Student: The target is a DUF1416 domain-containing protein: MTDGCGAPQQTAVAADEDTNGQVVVAGKVTGGDGPLGGAYVRLLNADGEFAGEVQASPEGDFRFYAAPGSWTVRALHRTGNGEASVSAEGPGVHQVAIAVA

The starting minibinder is: SKKFIMSEDVYEKFARFYQAVLDNGDLSDEEIIELFNEEFKDDLSEEDVKLLSKKLVEHLRSIEDDFGGSHFVIQREPIDGKGPHFIVAVN

In silico complex, binder last:
Amino acid sequence: MTDGCGAPQQTAVAADEDTNGQVVVAGKVTGGDGPLGGAYVRLLNADGEFAGEVQASPEGDFRFYAAPGSWTVRALHRTGNGEASVSAEGPGVHQVAIAVA
Amino acid sequence: SKKFIMSEDVYEKFARFYQAVLDNGDLSDEEIIELFNEEFKDDLSEEDVKLLSKKLVEHLRSIEDDFGGSHFVIQREPIDGKGPHFIVAVN
Repeated sequence: MTDGCGAPQQTAVAADEDTNGQVVVAGKVTGGDGPLGGAYVRLLNADGEFAGEVQASPEGDFRFYAAPGSWTVRALHRTGNGEASVSAEGPGVHQVAIAVA
Repeated sequence: SKKFIMSEDVYEKFARFYQAVLDNGDLSDEEIIELFNEEFKDDLSEEDVKLLSKKLVEHLRSIEDDFGGSHFVIQREPIDGKGPHFIVAVN
């Protein structure tokens, strides 16, 4: 059911998805047993300042719309944390994988 | 479920407020609500300030306790193709 309210569901993003000119930082959170669902995923700018937060899908997928630039993505889960950085300078999908220890 | 669509300036204020609260684990629920009220009283309606501050505290405590389902999304989002919108959404 789609009611137009609330937080949008996170889904996987293909590397060649048409982003309508937007910069997208997207990826998957994994743990020791494969994809790790339900992690909180934070987007941090180049200065380390908070720029956004979503909850990854049950399959570990997340996406952010961001200004062009360098970004850090940090995953927080009760089993552990992880982070990865990506340079996302132009329109399109910039994939990043985050392993949680 | 509600979306709070914000101007870029208000969104950046919210993002900084959120980070400051995360960095200061000694704040009580009541202190967070009072600080949020003071910071956003000129940017958001009284109704939106009341709802959003309450949901913010609920979200922060959910993260601390057991990572129970979050009802909080803080991001840029292109809505209807007219460019990036700045959204705080609660469920």

Where do they meet?

Tutor: Binder helix 1 lies over target Phe50, and strand 2 pairs with the backbone of target Glu53. Helix 3 and the following loop cover target Tyr40, while binder Arg76 and Pro78 reach target Tyr65. Every structure and outcome here is computed, with nothing measured in a lab.

Student: Binder Tyr18 touches target Phe50 and hydrogen-bonds to target Glu53; binder Ser70's backbone bonds to target Gln55. What happens to binding if we go with Y18H and S70Y?

Tutor: It is predicted to get much weaker, so the starting design remains the current lead. No reliable complex emerges. Histidine may fall short of target Glu53, or tyrosine may crowd the loop.

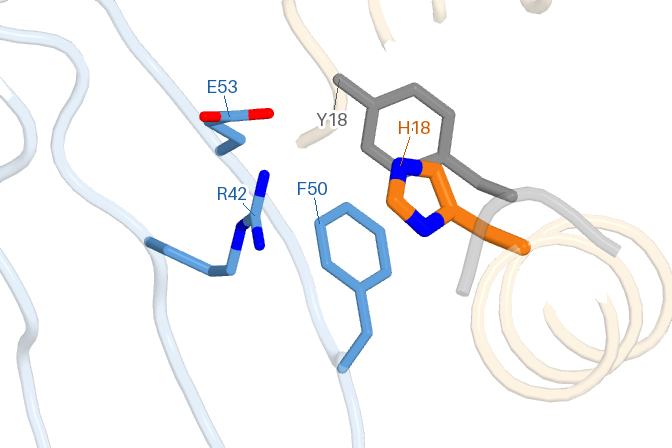
Y18H, with the old side chain gray, the new one orange, and target Arg42, Phe50 and Glu53 blue. Dashes in these pictures mark polar contacts in a single prediction; the text counts only contacts that most of the models share.

Student: Binder Ala15 rests on target Phe50, and binder Gly68's backbone bonds to target Tyr40. Is A15R with G68R an upgrade or a downgrade?

Tutor: Neither; a predicted sideways move, so we leave it. Arg15 adds a salt bridge to target Glu49 and a bond to target Phe50's backbone, but position 68 loses its contact. Gains and losses may cancel.

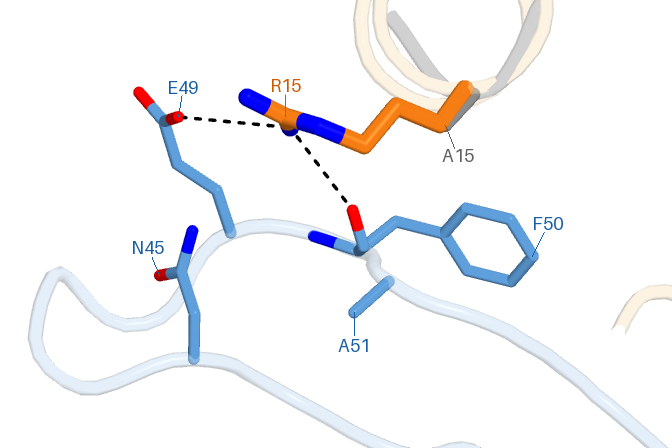
A15R beside target Asn45, Glu49, Phe50 and Ala51.

Student: Binder Gln19 touches target Phe50 and bonds to its backbone. Binder Ile74 meets target Phe50 and Gly52 and pairs with target Glu53. Do Q19E and I74M improve affinity?

Tutor: Yes, predicted affinity improves, making this the current lead. Glu19 keeps glutamine's contacts, Met74 gives up only target Gly52, and binder Arg16 now bonds to target Phe50's backbone. Flexible methionine may fit better, or glutamate may orient Arg16; this step cannot separate them.

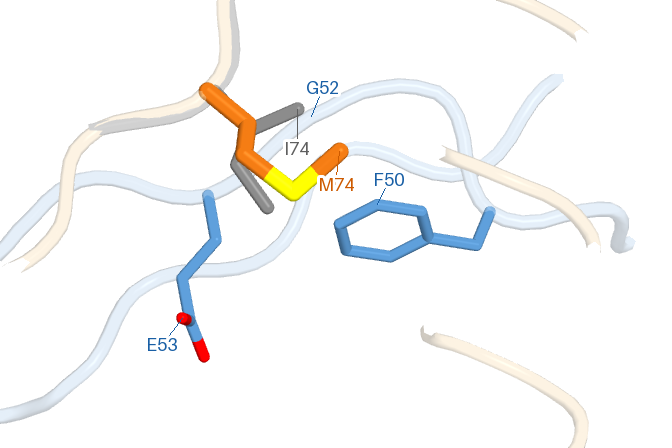
I74M beside target Phe50, Gly52 and Glu53.

Student: Binder Met74 lies against target Phe50, and binder Gln75 against target Val54. True or false: M74Y with Q75Y binds less tightly than the current lead.

Tutor: True, far less tightly in the prediction, so both are dropped. The binder has no dependable placement, perhaps because two bulky rings disrupt the strand pairing.

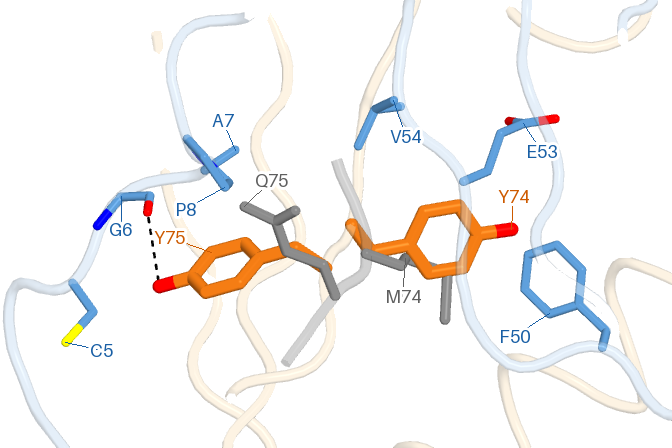
M74Y and Q75Y with target Cys5, Gly6, Ala7, Pro8, Phe50, Glu53 and Val54.

Student: Binder Lys2 has no lasting contact, and binder Lys3 grazes target Gly6. I'm worried K2D and K3L might wreck binding. Should I be?

Tutor: No, they seem to leave predicted binding alone, and aren't kept. Both merely brush the target's N-terminal stretch. Binder Glu77 gains contacts, including a salt bridge to target Arg63, without evident benefit.

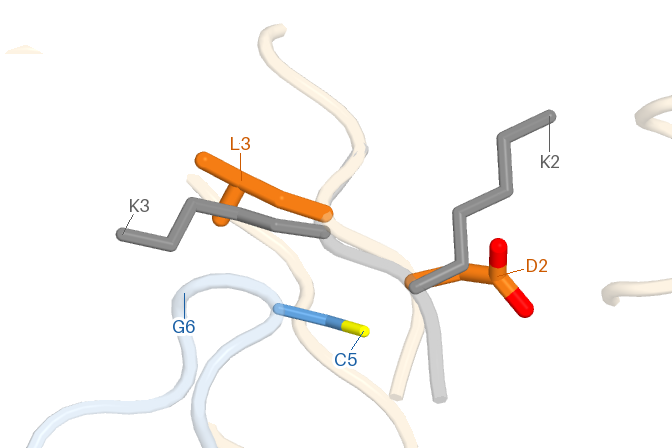
K2D and K3L near target Cys5 and Gly6.

Student: Binder Ala15 touches target Phe50, while binder Phe67 nestles among target Tyr40, Leu76, His77 and Arg78. What happens with A15S and F67W?

Tutor: Nothing really; computed binding is roughly unchanged, and the current lead stays. Ser15 keeps its contact, while Trp67 retains only target His77 and Arg78. The larger ring may compensate for having fewer partners.

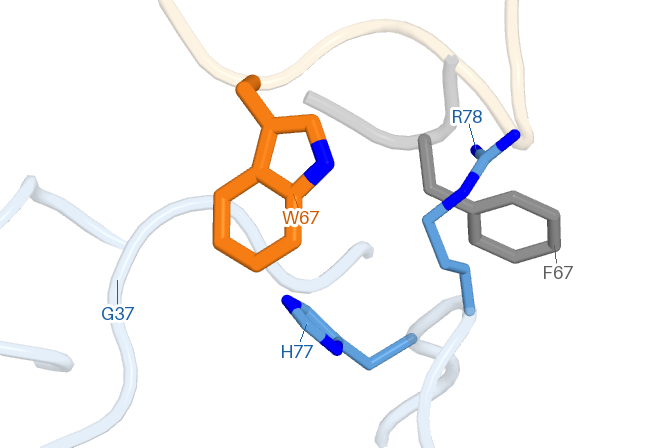
F67W near target Gly37, His77 and Arg78, with the old binder overlaid on the new pose.

Student: Binder Arg16 bonds to target Phe50's backbone. Is R16A an upgrade or a downgrade?

Tutor: A predicted downgrade, so arginine stays. Alanine's methyl group cannot donate a hydrogen bond and finds no stable contact, suggesting that the bond contributes.

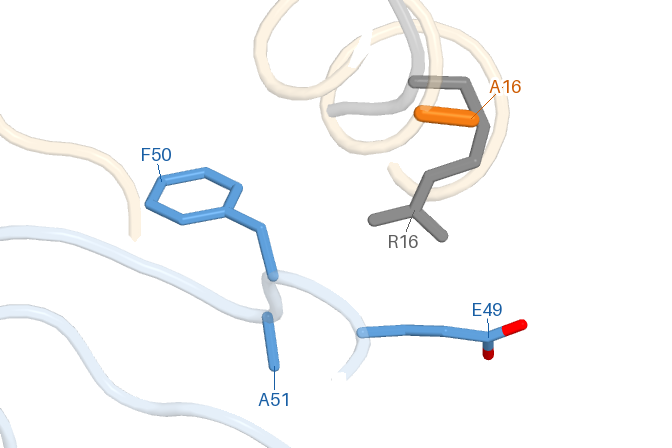
R16A beside target Glu49, Phe50 and Ala51.

Student: Binder Ser1 touches target Cys5, and binder Glu19 holds target Phe50. Could you tell me whether S1P with E19R improves affinity?

Tutor: No, predicted affinity drops sharply, and we discard both. There is no trustworthy pose to inspect. Arg19 might repel binder Arg16, a helical turn away, but proline could also contribute.

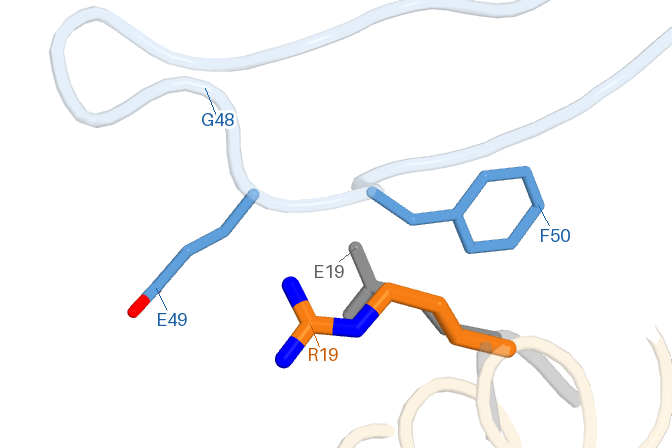
E19R beside target Gly48, Glu49 and Phe50.

Student: Binder Ser70 now just skims target Tyr40 and Gln55. True or false: S70A binds less tightly than the current lead.

Tutor: False; modelled binding is roughly equal, and serine stays. Ala70 rests against target Gln55 and bonds to it through the backbone, so the hydroxyl looks dispensable.

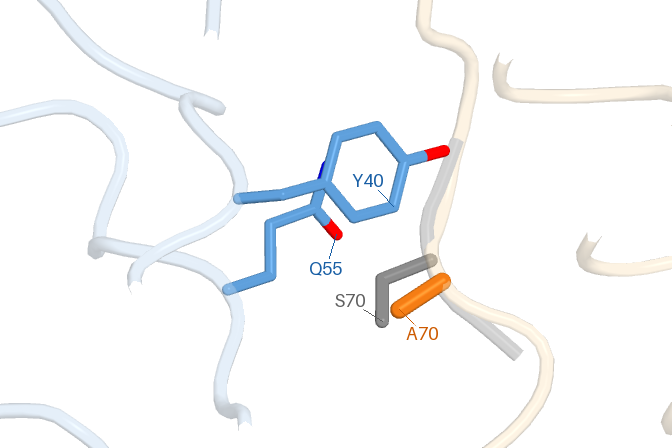
S70A beside target Tyr40 and Gln55.

Student: Binder Arg76 lies along target Tyr65 and Ala66. Should I worry about R76L?

Tutor: Yes, binding is predicted to worsen greatly, so we keep arginine. Leucine touches the same residues, while binder Arg16 loses its bond to target Phe50. The local contacts don't explain so large a loss.

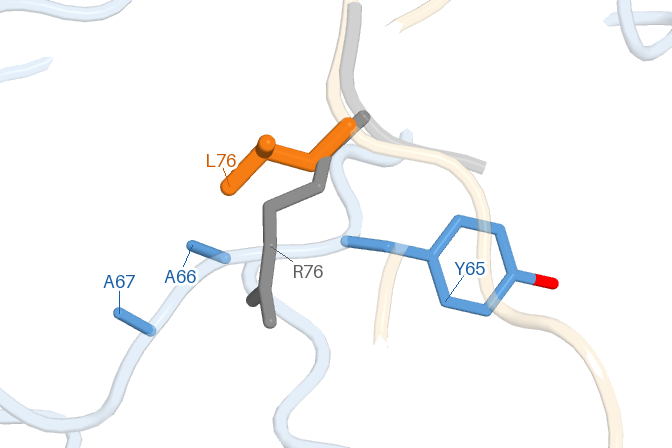
R76L beside target Tyr65, Ala66 and Ala67.

Student: Binder Ile63 presses on target Tyr40, and binder Val90 grazes target Ala7. What happens if we go with I63E and V90I?

Tutor: Predicted binding gets weaker, so neither is kept. Glu63 hardly reaches the ring, and Ile90 has no steady partner. A charge probably suits that aromatic surface poorly, though the swaps aren't separated.

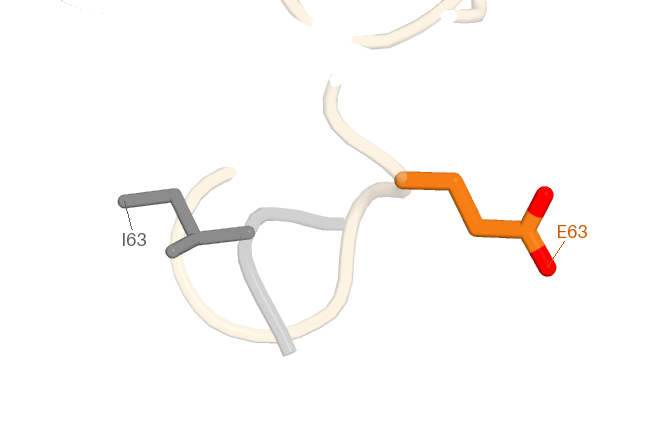
I63E, with the old binder overlaid on the new pose and no target residue close enough to draw.

Student: Binder Ile63 again starts on target Tyr40, and binder Asn91 now has no regular contact. Is I63L with N91Y an upgrade or a downgrade?

Tutor: Neither, by prediction, and the current lead stands. Leu63 preserves the packing, while Tyr91 only brushes target Ala7. That fits a preference for hydrophobic side chains at 63.

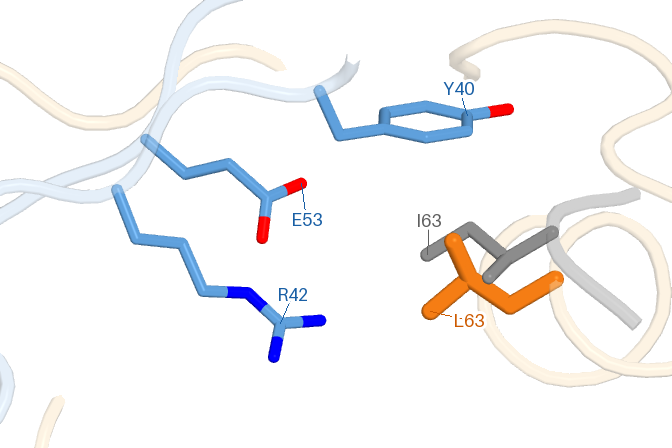
I63L beside target Tyr40, Arg42 and Glu53.

Student: Binder Tyr11 and Glu19 bond to the backbones of target Ala51 and Phe50, respectively. Would Y11E with E19R improve affinity?

Tutor: No, computed affinity falls steeply, and both are set aside. No convincing complex forms. Arg19 is again a suspect, but the shorter Glu11 may also forfeit tyrosine's hydrogen bond.

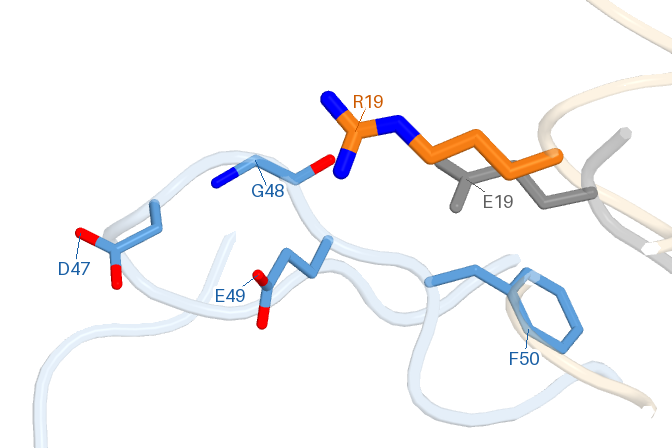
E19R with target Asp47, Gly48, Glu49 and Phe50.

Student: Binder Val73 touches target Ala7 and Pro8. True or false: V73T binds less tightly than the current lead.

Tutor: False; it is predicted to bind much more tightly and becomes the current lead. Thr73 sits against target Val54 instead. Threonine keeps valine's strand-friendly branching but is more polar, which may favor the target's strand over its N-terminal stretch. The contacts alone don't explain the size of the gain.

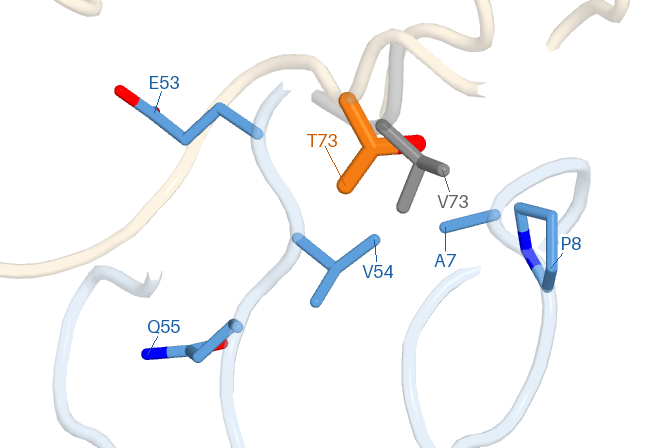
V73T with target Ala7, Pro8, Glu53, Val54 and Gln55.

Student: Binder Gly69's backbone bonds to target Tyr40, and binder Glu77 skims target Tyr65. Should I fear that G69T and E77Q will wreck binding?

Tutor: No, they are expected to enhance it, and both join the current lead. Their own contacts persist, while binder Gly68 and Ser70 engage target Tyr40 and binder Phe67 releases target Arg78. Threonine may steady the loop, though removing the charge at 77 could matter too.

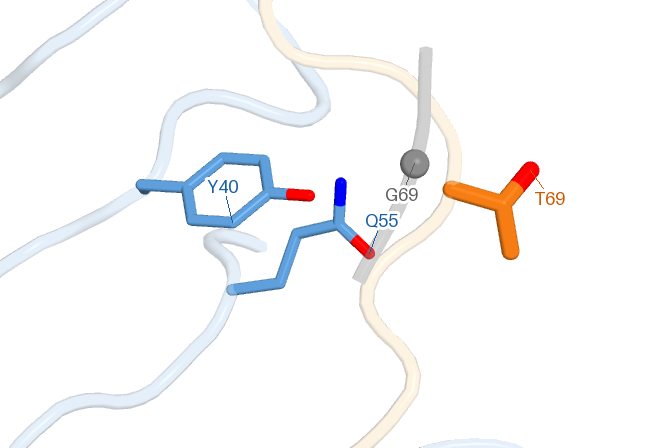
G69T beside target Tyr40 and Gln55.

Student: Binder Glu19 still touches and bonds to target Phe50, and binder Gly81 grazes target Asn20. What happens with E19Y and G81Y?

Tutor: Modelled binding gets much weaker, so both are dropped. Tyr19 still touches target Phe50, but binder positions 16 and 19 both lose their bonds to it. Tyr81 has no lasting contact, and binder Arg76 leaves target Ala66 and Ala67, although binder Ile79 gains target Gln22. Either disturbance could be responsible.

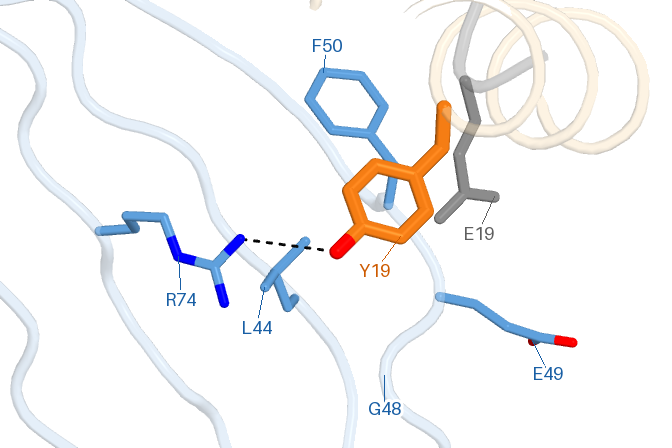
E19Y with target Leu44, Gly48, Glu49, Phe50 and Arg74.

Student: Which design comes out best overall?

Tutor: The one carrying Q19E, G69T, V73T, I74M and E77Q, predicted to bind far better than the start: SKKFIMSEDVYEKFARFYEAVLDNGDLSDEEIIELFNEEFKDDLSEEDVKLLSKKLVEHLRSIEDDFGTSHFTMQRQPIDGKGPHFIVAVN

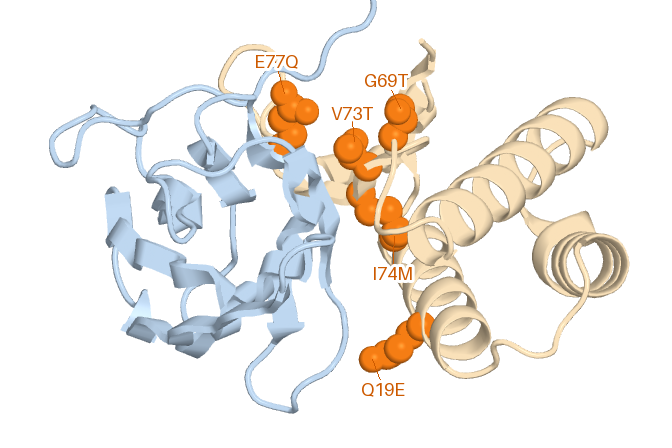
The final complex, with the target pale blue, the binder pale orange and the changed side chains as orange spheres.

Student: So what does this target want from a binder?

Tutor: Around target Phe50, Ala51 and Glu53, the predictions favor packing combined with hydrogen bonds, supplied by binder Tyr11, Arg16, Tyr18 and Glu19. On strand 2, they favor small, polar Thr73, flexible, hydrophobic Met74 and long, charged Arg76. Around target Tyr40, they favor a hydrophobic residue at binder position 63, an aromatic at 67, and a loop offering backbone hydrogen bonds.

Single swaps give the clearest support for Arg16, Thr73 and Arg76. Paired swaps argue, less certainly, against arginine or tyrosine at 19, glutamate at 11 or 63, histidine at 18, and tyrosine at 70, 74 or 75.